# Side-chain edits at a nanobody interface with a DUF7674 domain

A surface that mixes aromatic, aliphatic and charged side chains poses a chemical problem: a binder must cover the nonpolar patches without stranding polar groups away from water. The target here, a DUF7674 domain-containing protein from the PVC group, presents such a surface, built mostly from helices. The binder is a nanobody. Every structure and outcome below is computed, and none comes from measurement.

Target sequence: MSAWRREALKRLPECKRTIEEVDNPMALWTELLGKCEEAYTTSKEDMIRRFYEFAWWCWKSQSDDVRTAVACAFYEHLPRNPKMRRDLPRRFGRETFEELREVFCYLLSLQEAAEFDREYLEAEREFVRRTWRRAD

Starting nanobody: DVQLQASGGGSVQAGGSLRLSCVASQNISSFKSMGWYRQVPGSQRERVALIVSGVLLYAGSVEGRFTISRDNAKNSIYLQMNNLKPEDSAVYYCRASNSGSYWGQGTQVTVSS

The two are predicted to dock like this:
Amino acid sequence: MSAWRREALKRLPECKRTIEEVDNPMALWTELLGKCEEAYTTSKEDMIRRFYEFAWWCWKSQSDDVRTAVACAFYEHLPRNPKMRRDLPRRFGRETFEELREVFCYLLSLQEAAEFDREYLEAEREFVRRTWRRAD
Amino acid sequence: DVQLQASGGGSVQAGGSLRLSCVASQNISSFKSMGWYRQVPGSQRERVALIVSGVLLYAGSVEGRFTISRDNAKNSIYLQMNNLKPEDSAVYYCRASNSGSYWGQGTQVTVSS
Repeated sequence: MSAWRREALKRLPECKRTIEEVDNPMALWTELLGKCEEAYTTSKEDMIRRFYEFAWWCWKSQSDDVRTAVACAFYEHLPRNPKMRRDLPRRFGRETFEELREVFCYLLSLQEAAEFDREYLEAEREFVRRTWRRAD
Repeated sequence: DVQLQASGGGSVQAGGSLRLSCVASQNISSFKSMGWYRQVPGSQRERVALIVSGVLLYAGSVEGRFTISRDNAKNSIYLQMNNLKPEDSAVYYCRASNSGSYWGQGTQVTVSS
């Protein structure tokens, strides 16, 4: 069994049938995007968190196929879904966002990308500002 | 203060090939993203090919025909453009990015029918 299939089954047992039926990482992430969108629609926070954790595991993989799949079939599509777009600042830290920024923006026009980038950084700064105020 | 120097453009017949080069003035291994954009007069720049942390991304219109590559020892990235079409005619710009964005001056590619 491929490492990516084993890891997917471990992290996303709710998607077992889908994970077992796909033949490759690109097919996997094509299906998982839809499942993640369903999780947002039904507000399944724990499942949403595990989608992002598995996506990051895939992005850091040494396998080119696995990294390309999560970039092209998952990360690139997130800013085009309004619910997921608004949620991204909660899912990533600054370093992670900067590493994925160009992937997130790849399907956007340059104007749309600039707008997305500005919105993301402003939301992130507000989150950090609130956290530091509480520490005072 | 990062300077990017793009070269390798020119005129070719449709079906021909060109190889663009972009040399950085500083070590390119620290950039999170590097790649090529193109612009036709009157239009916005569009993405052609990127390297993001080792992942290669291509515009659909060039996939299978163009190949981006990187040589850290020469502080350079390249765009091999095969089977060129008239619609590939544009000024091609290289870009490098981390927390800021740096652009090359561009190199003209003209593809004749």

Numbering runs sequentially along each chain and follows no antibody scheme. Each variant is made from, and compared with, the best design so far, called the reference.

## Ser53 to Asn

In this model, Ser53 to Asn in CDR2 appears to leave the binder better at binding the target. The starting design has no dependable placement. In the variant, Asn53 lies against target Trp59 and hydrogen bonds to its backbone, while its own backbone bonds to target Arg67. The amide reaches farther than a serine hydroxyl, which may help anchor the loop. This variant becomes the reference.

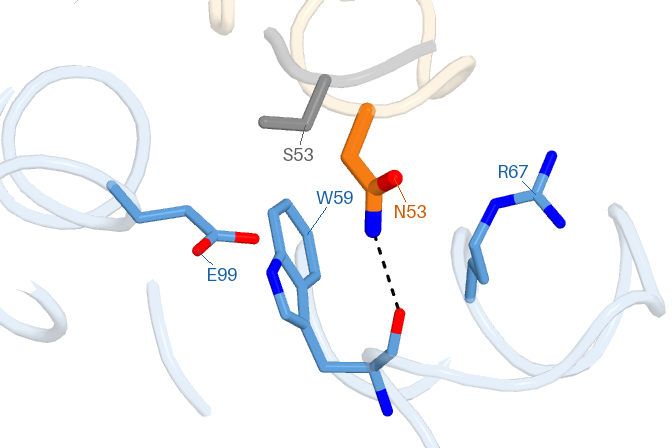
Ser53 to Asn near target Trp59, Arg67 and Glu99, with the old side chain gray, the new one orange and target residues blue. Here and below, any dashes link polar atoms that lie close in one sampled model; a bond that most other predictions lack is treated as absent in the text.

## Gly54 to Ala and Leu57 to Ile

Predicted binding after Gly54 to Ala and Leu57 to Ile, both in CDR2, is reduced. In the reference, Gly54 grazes target Arg67, while Leu57 rests on target Val103 and Tyr106 and makes a backbone hydrogen bond to the latter. The variant cannot be placed reliably. Alanine restricts the backbone and isoleucine branches close to it, so either could disturb the loop. Neither is kept.

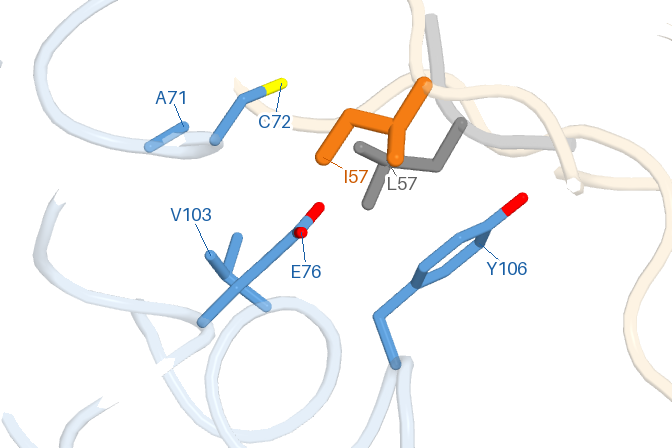
Leu57 to Ile beside target Cys72, Glu76, Val103 and Tyr106.

## Tyr58 to Arg

With Tyr58 to Arg in CDR2, modelled binding holds steady. Both residues hydrogen bond to target Tyr106 through their backbone, which probably explains why a very different side chain is tolerated. The reference keeps Tyr58.

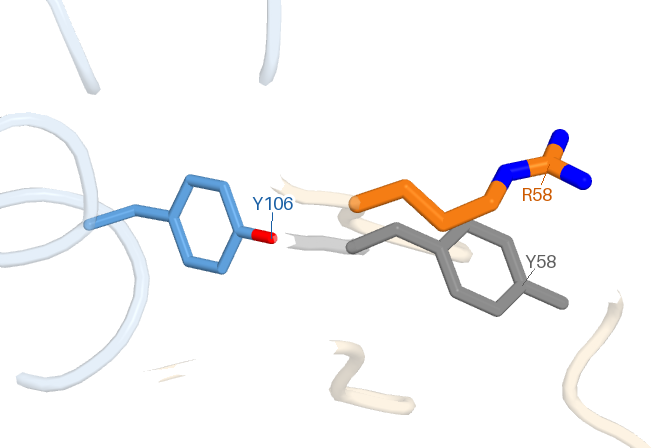
Tyr58 to Arg beside target Tyr106.

## Asn53 to Pro

Asn53 to Pro in CDR2 is predicted to strongly disfavor complex formation. No credible pose remains to replace the contacts of Asn53 with target Trp59 and Arg67. Proline has neither a side-chain amide nor a backbone NH, and its ring constrains the loop, so it plausibly removes the anchor. Asn53 stays.

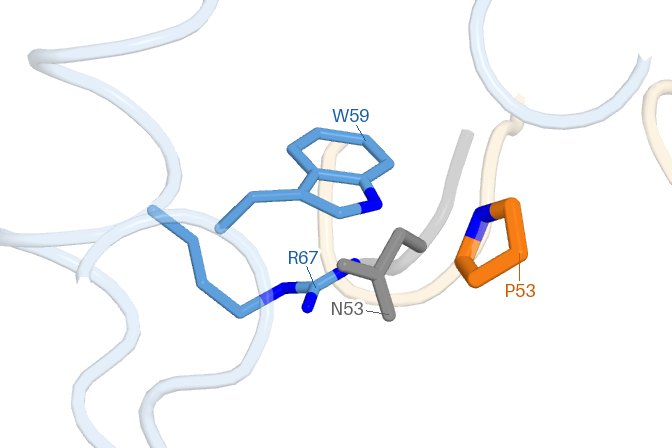
Asn53 to Pro near target Trp59 and Arg67.

## Val52 to Ile and Asn53 to Tyr

Val52 to Ile with Asn53 to Tyr, both in CDR2, leaves the predicted hold on the target much looser. Val52 normally nestles against target Trp59 and Val103, next to the hydrogen bonds of Asn53, but this variant finds no settled position. Both replacements add bulk and tyrosine removes the amide, so crowding or lost bonding could be responsible. Both are discarded.

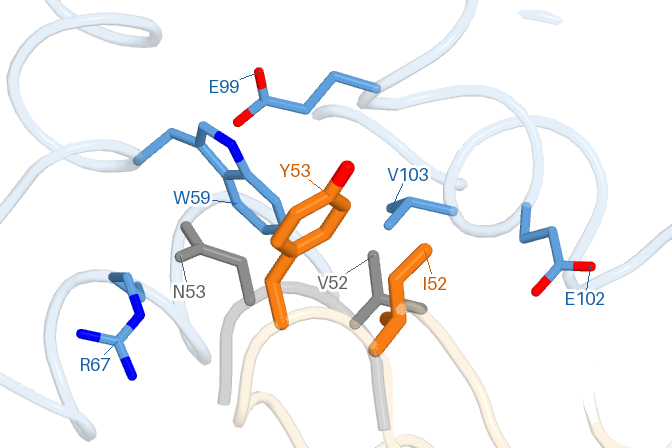
Val52 to Ile and Asn53 to Tyr near target Trp59, Arg67 and Val103.

## Tyr58 to Leu and Asn98 to Gly

If Tyr58 to Leu in CDR2 and Asn98 to Gly in CDR3 are tested together, they are expected to come out ahead of the reference. Leu58 preserves the backbone bond to target Tyr106, and binder position 98 has no persistent target contact before or after. The contacts therefore do not explain the gain, and neither edit can claim it alone. Both are carried forward.

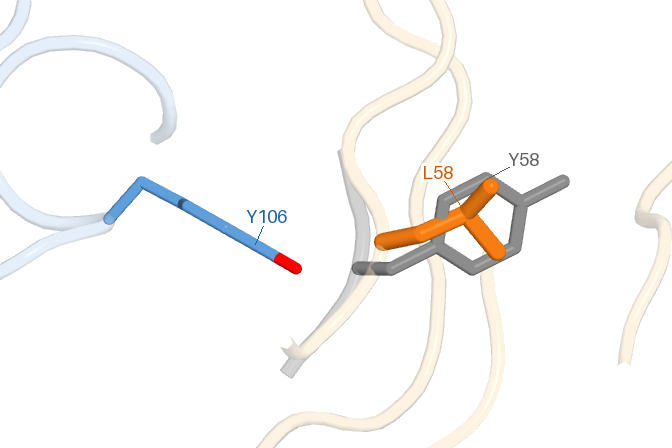
Tyr58 to Leu beside target Tyr106.

## Val55 to Glu and Leu57 to Met

In this model, Val55 to Glu with Leu57 to Met, both in CDR2, appears to leave the binder far worse at binding. In the reference, Val55 sits against target Arg67, Thr68 and Ala71, and Leu57 against target Val103 and Tyr106. The variant has no trustworthy pose. Methionine remains nonpolar, whereas glutamate brings a charge that may be costly to bury, even near an arginine. The pair is dropped.

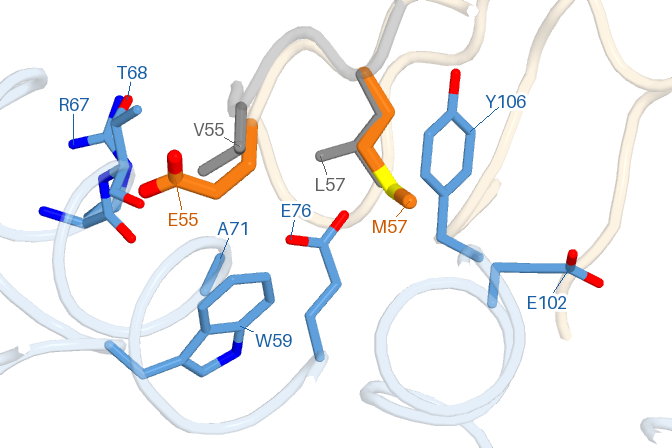
Val55 to Glu and Leu57 to Met, laid onto the earlier design's pose, near target Arg67, Thr68, Ala71 and Tyr106.

## Leu57 to Lys

Computed binding after Leu57 to Lys in CDR2 is essentially unchanged. Lysine gives up leucine's contact with target Val103 and its backbone bond to target Tyr106. It still lies along that tyrosine, reaches target Cys72 and forms a salt bridge with target Glu76. The gains and losses seem to cancel, and the reference retains Leu57.

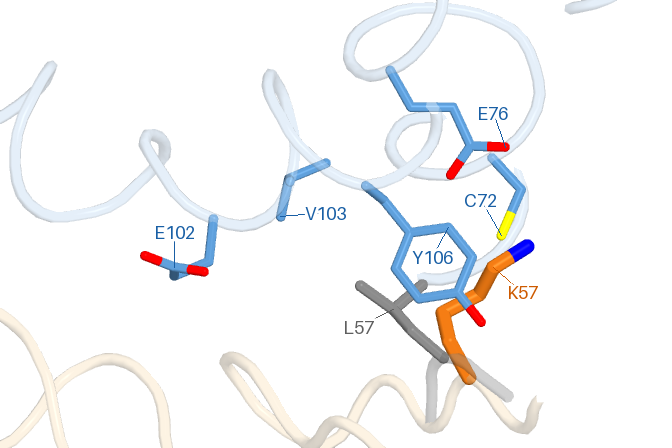
Leu57 to Lys among target Cys72, Glu76, Val103 and Tyr106.

## Leu57 to Met

With Leu57 to Met alone, predicted binding improves over the reference. This CDR2 methionine keeps leucine's contacts with target Val103 and Tyr106, backbone bond included, and extends to target Cys72 and Glu76. Binder framework Arg45 also gains contact with target Leu110. A flexible, unbranched, nonpolar chain seems to fill the space more fully. The result also implicates Val55 to Glu in the earlier paired loss. Met57 joins the reference.

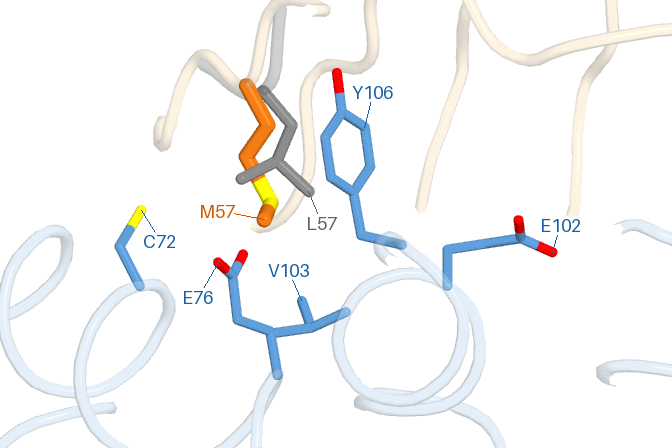
Leu57 to Met among target Cys72, Glu76, Val103 and Tyr106.

## Leu58 to Arg and Ala59 to Thr

Leu58 to Arg with Ala59 to Thr, both in CDR2, likely disfavors complex formation in the model. Thr59 keeps alanine's backbone bond to target Tyr106, but Arg58 loses the one leucine made. Elsewhere, binder Tyr37 loses its hydrogen bond to target Glu102, and binder Arg45 leaves target Leu110. Binder Ser33 trades packing for a hydrogen bond with that glutamate, and binder Arg47 gains one to the Tyr106 backbone.

Arg58 was tolerated earlier, so threonine or the combination may be shifting the interface. Neither edit is retained.

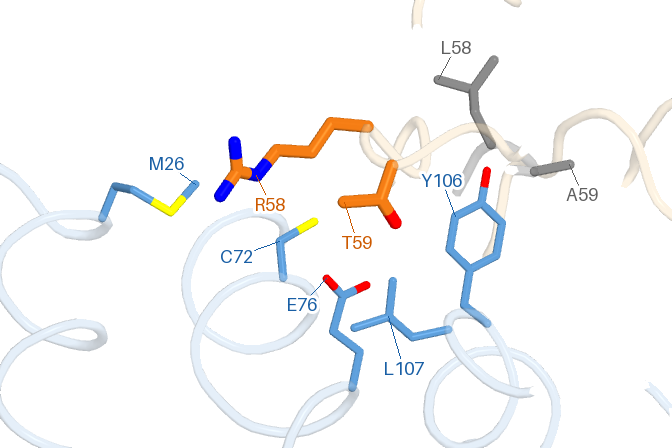
Leu58 to Arg and Ala59 to Thr, with the old binder laid onto the new pose, near target Met26, Tyr106 and Leu107.

## Met57 to Ile and Arg95 to Tyr

Met57 to Ile in CDR2 with Arg95 to Tyr in CDR3 greatly loosens the modelled hold on the target, and no reliable placement survives. Isoleucine is shorter than the methionine that spans target Cys72, Glu76, Val103 and Tyr106. Tyrosine cannot reproduce the salt bridge from Arg95 to target Glu102. Either change could account for the loss, and the reference stands.

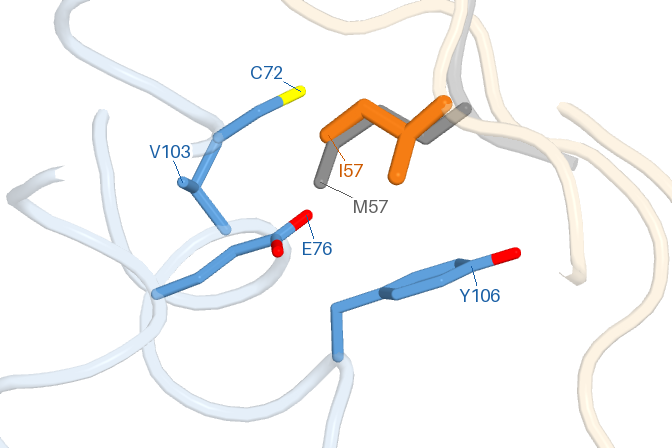
Met57 to Ile among target Cys72, Glu76, Val103 and Tyr106.

## Asn53 to Asp and Met57 to Glu

If tested, Asn53 to Asp with Met57 to Glu, both in CDR2, is expected to fall far behind the reference. The variant yields no convincing complex. Aspartate lacks the amide donor with which Asn53 presumably bonds to the backbone of target Trp59. Glutamate replaces a nonpolar chain that touches target Glu76, inviting charge repulsion. The two effects cannot be separated, and both edits are set aside.

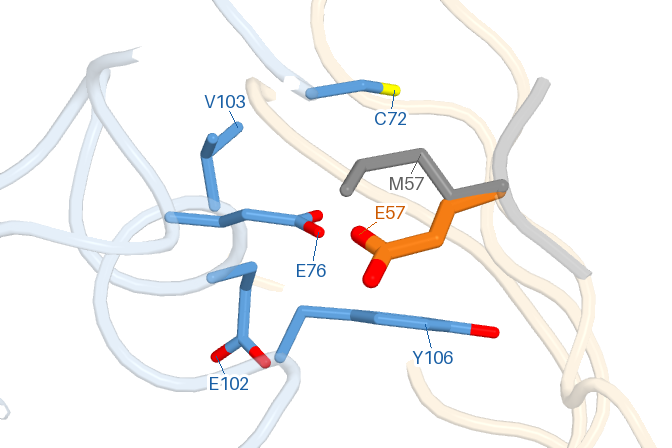
Met57 to Glu, laid onto the earlier design's pose, near target Cys72, Glu76, Val103 and Tyr106.

## Met34 to Gly and Leu58 to Tyr

In this model, Met34 to Gly in CDR1 with Leu58 to Tyr in CDR2 appears to leave the binder better at binding. Binder position 34 makes no lasting target contact in either form, and the restored Tyr58 keeps the backbone bond to target Tyr106. Binder Met57 actually loses its contact with target Val103 and its backbone bond to Tyr106, so the contacts do not account for the improvement. Both edits enter the reference.

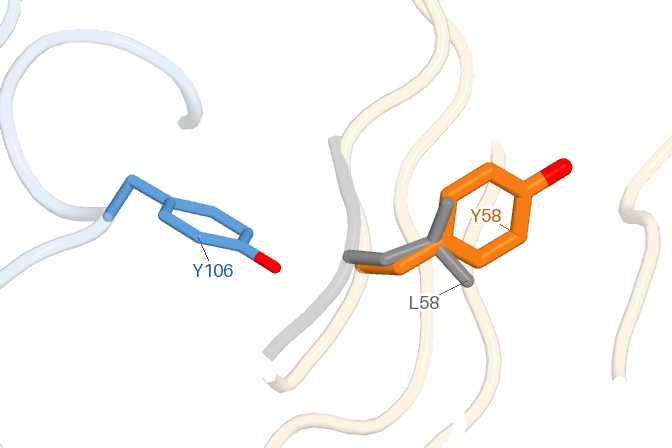
Leu58 to Tyr beside target Tyr106.

## Leu50 to Phe and Gly54 to Ala

Predicted binding after Leu50 to Phe and Gly54 to Ala, both in CDR2, is sharply reduced. Leu50 touches target Glu102 and Tyr106, whereas Phe50 touches only the glutamate. Ala54, like glycine, just brushes target Arg67. Binder Ser33 loses its packing and Ser97 its hydrogen bond with target Glu102, binder Arg47 loses its packing against Tyr106, and binder Arg95 comes near the like charge of target Arg101.

New contacts from binder Val52 and Met57 to target Val103 do not compensate. The larger ring may displace its neighbors, although alanine could contribute. Neither edit is kept.

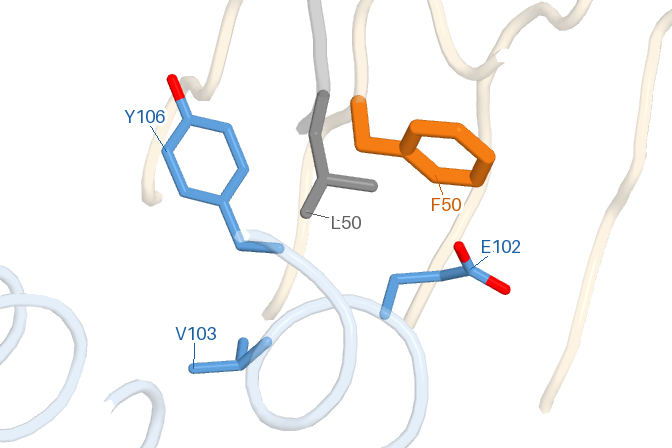
Leu50 to Phe near target Glu102, Val103 and Tyr106.

## Val55 to Leu and Gly98 to Arg

With Val55 to Leu in CDR2 and Gly98 to Arg in CDR3, computed binding deteriorates greatly, and the pose becomes uncertain. In the current reference, Val55 fits against target Trp59, Arg67 and Thr68, and the Gly98 backbone hydrogen bonds to target Arg101. Leucine may be too large for its site, and arginine could be repelled by Arg101. The reference is unchanged.

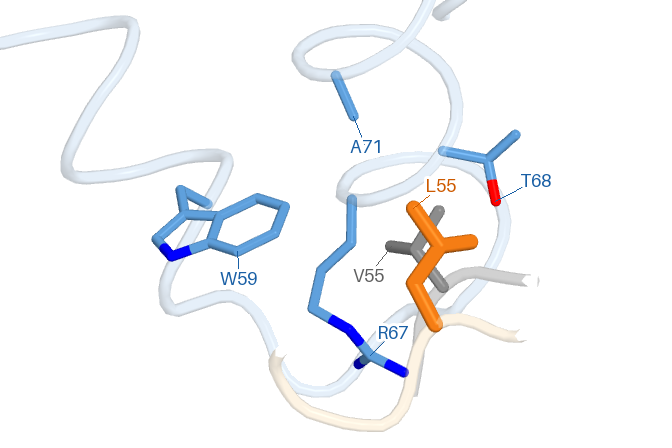
Val55 to Leu near target Trp59, Arg67, Thr68 and Ala71.

## Phe31 to Leu and Gly34 to Ile

Phe31 to Leu with Gly34 to Ile, both in CDR1, is predicted to strongly disfavor complex formation. Neither position contacts the target consistently, before or after. However, binder Lys32 loses its packing against target Glu99, as do binder Leu50 and Ser97 against target Glu102. Binder Val52 and Val55 gain contacts with target Val103 and Ala71, respectively. An indirect change in loop shape is a plausible cause, and both edits are dropped.

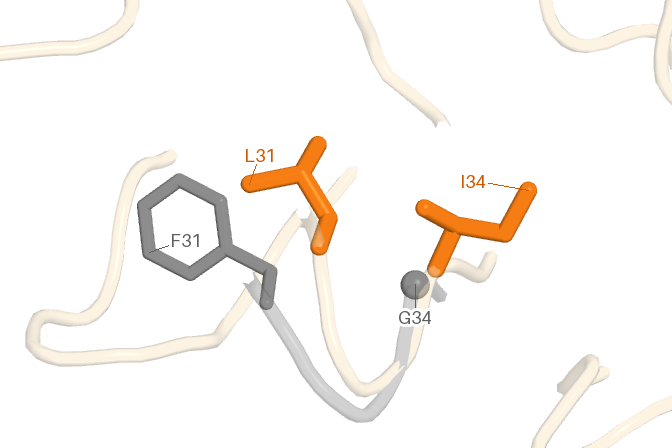
Phe31 to Leu and Gly34 to Ile, with no target residue close enough to be drawn.

## The resulting design

The best design overall is the reference established by Met34 to Gly with Leu58 to Tyr. It differs from the start by Met34 to Gly, Ser53 to Asn, Leu57 to Met and Asn98 to Gly. Its predicted binding is far better than that of the start, although its interface is modelled with only moderate confidence.

Final nanobody: DVQLQASGGGSVQAGGSLRLSCVASQNISSFKSGGWYRQVPGSQRERVALIVNGVLMYAGSVEGRFTISRDNAKNSIYLQMNNLKPEDSAVYYCRASGSGSYWGQGTQVTVSS

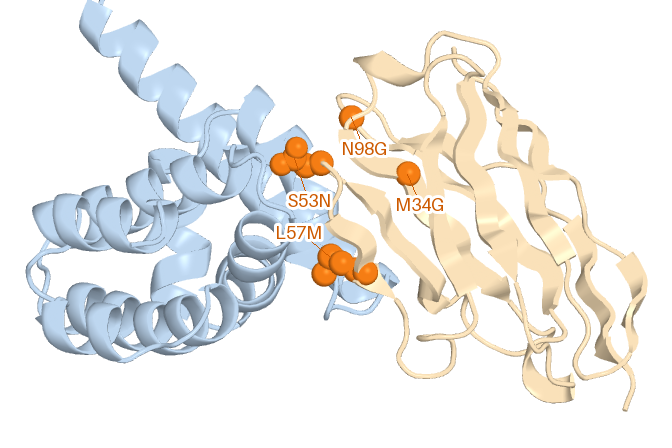
The whole final complex, with the target pale blue, the binder pale orange and side chains that differ from the start as orange spheres.

## What this target asks of a binder

The predictions favor a CDR2 that spans target Trp59 and Tyr106. At the tryptophan end, they favor a neutral amide at binder position 53, flanked by compact valines at 52 and 55. At the tyrosine end, they favor leucine at 50 and a long, unbranched chain at 57, preferably methionine. Binder positions 58 and 59 bond through their backbone, and 58 accepts varied side chains. Asn53 and Met57 are the only gains shown by single edits.

Target Glu102 is a second focus, met in the model by the positive charge of binder Arg95 and the hydroxyls of Tyr37 and Ser97. Binder framework Arg45 and Arg47 extend the interface to target Leu110 and the backbone of target Cys105 and Leu108. The best design has glycine at 34 and 98, though neither was tried alone.

The predictions argue against proline at binder position 53 and glutamate at 55. More tentatively, because the edits came in pairs, they argue against extra bulk at 34, 50 and 52 to 55, aspartate at 53, isoleucine or glutamate at 57, arginine at 98, and loss of the charge at 95.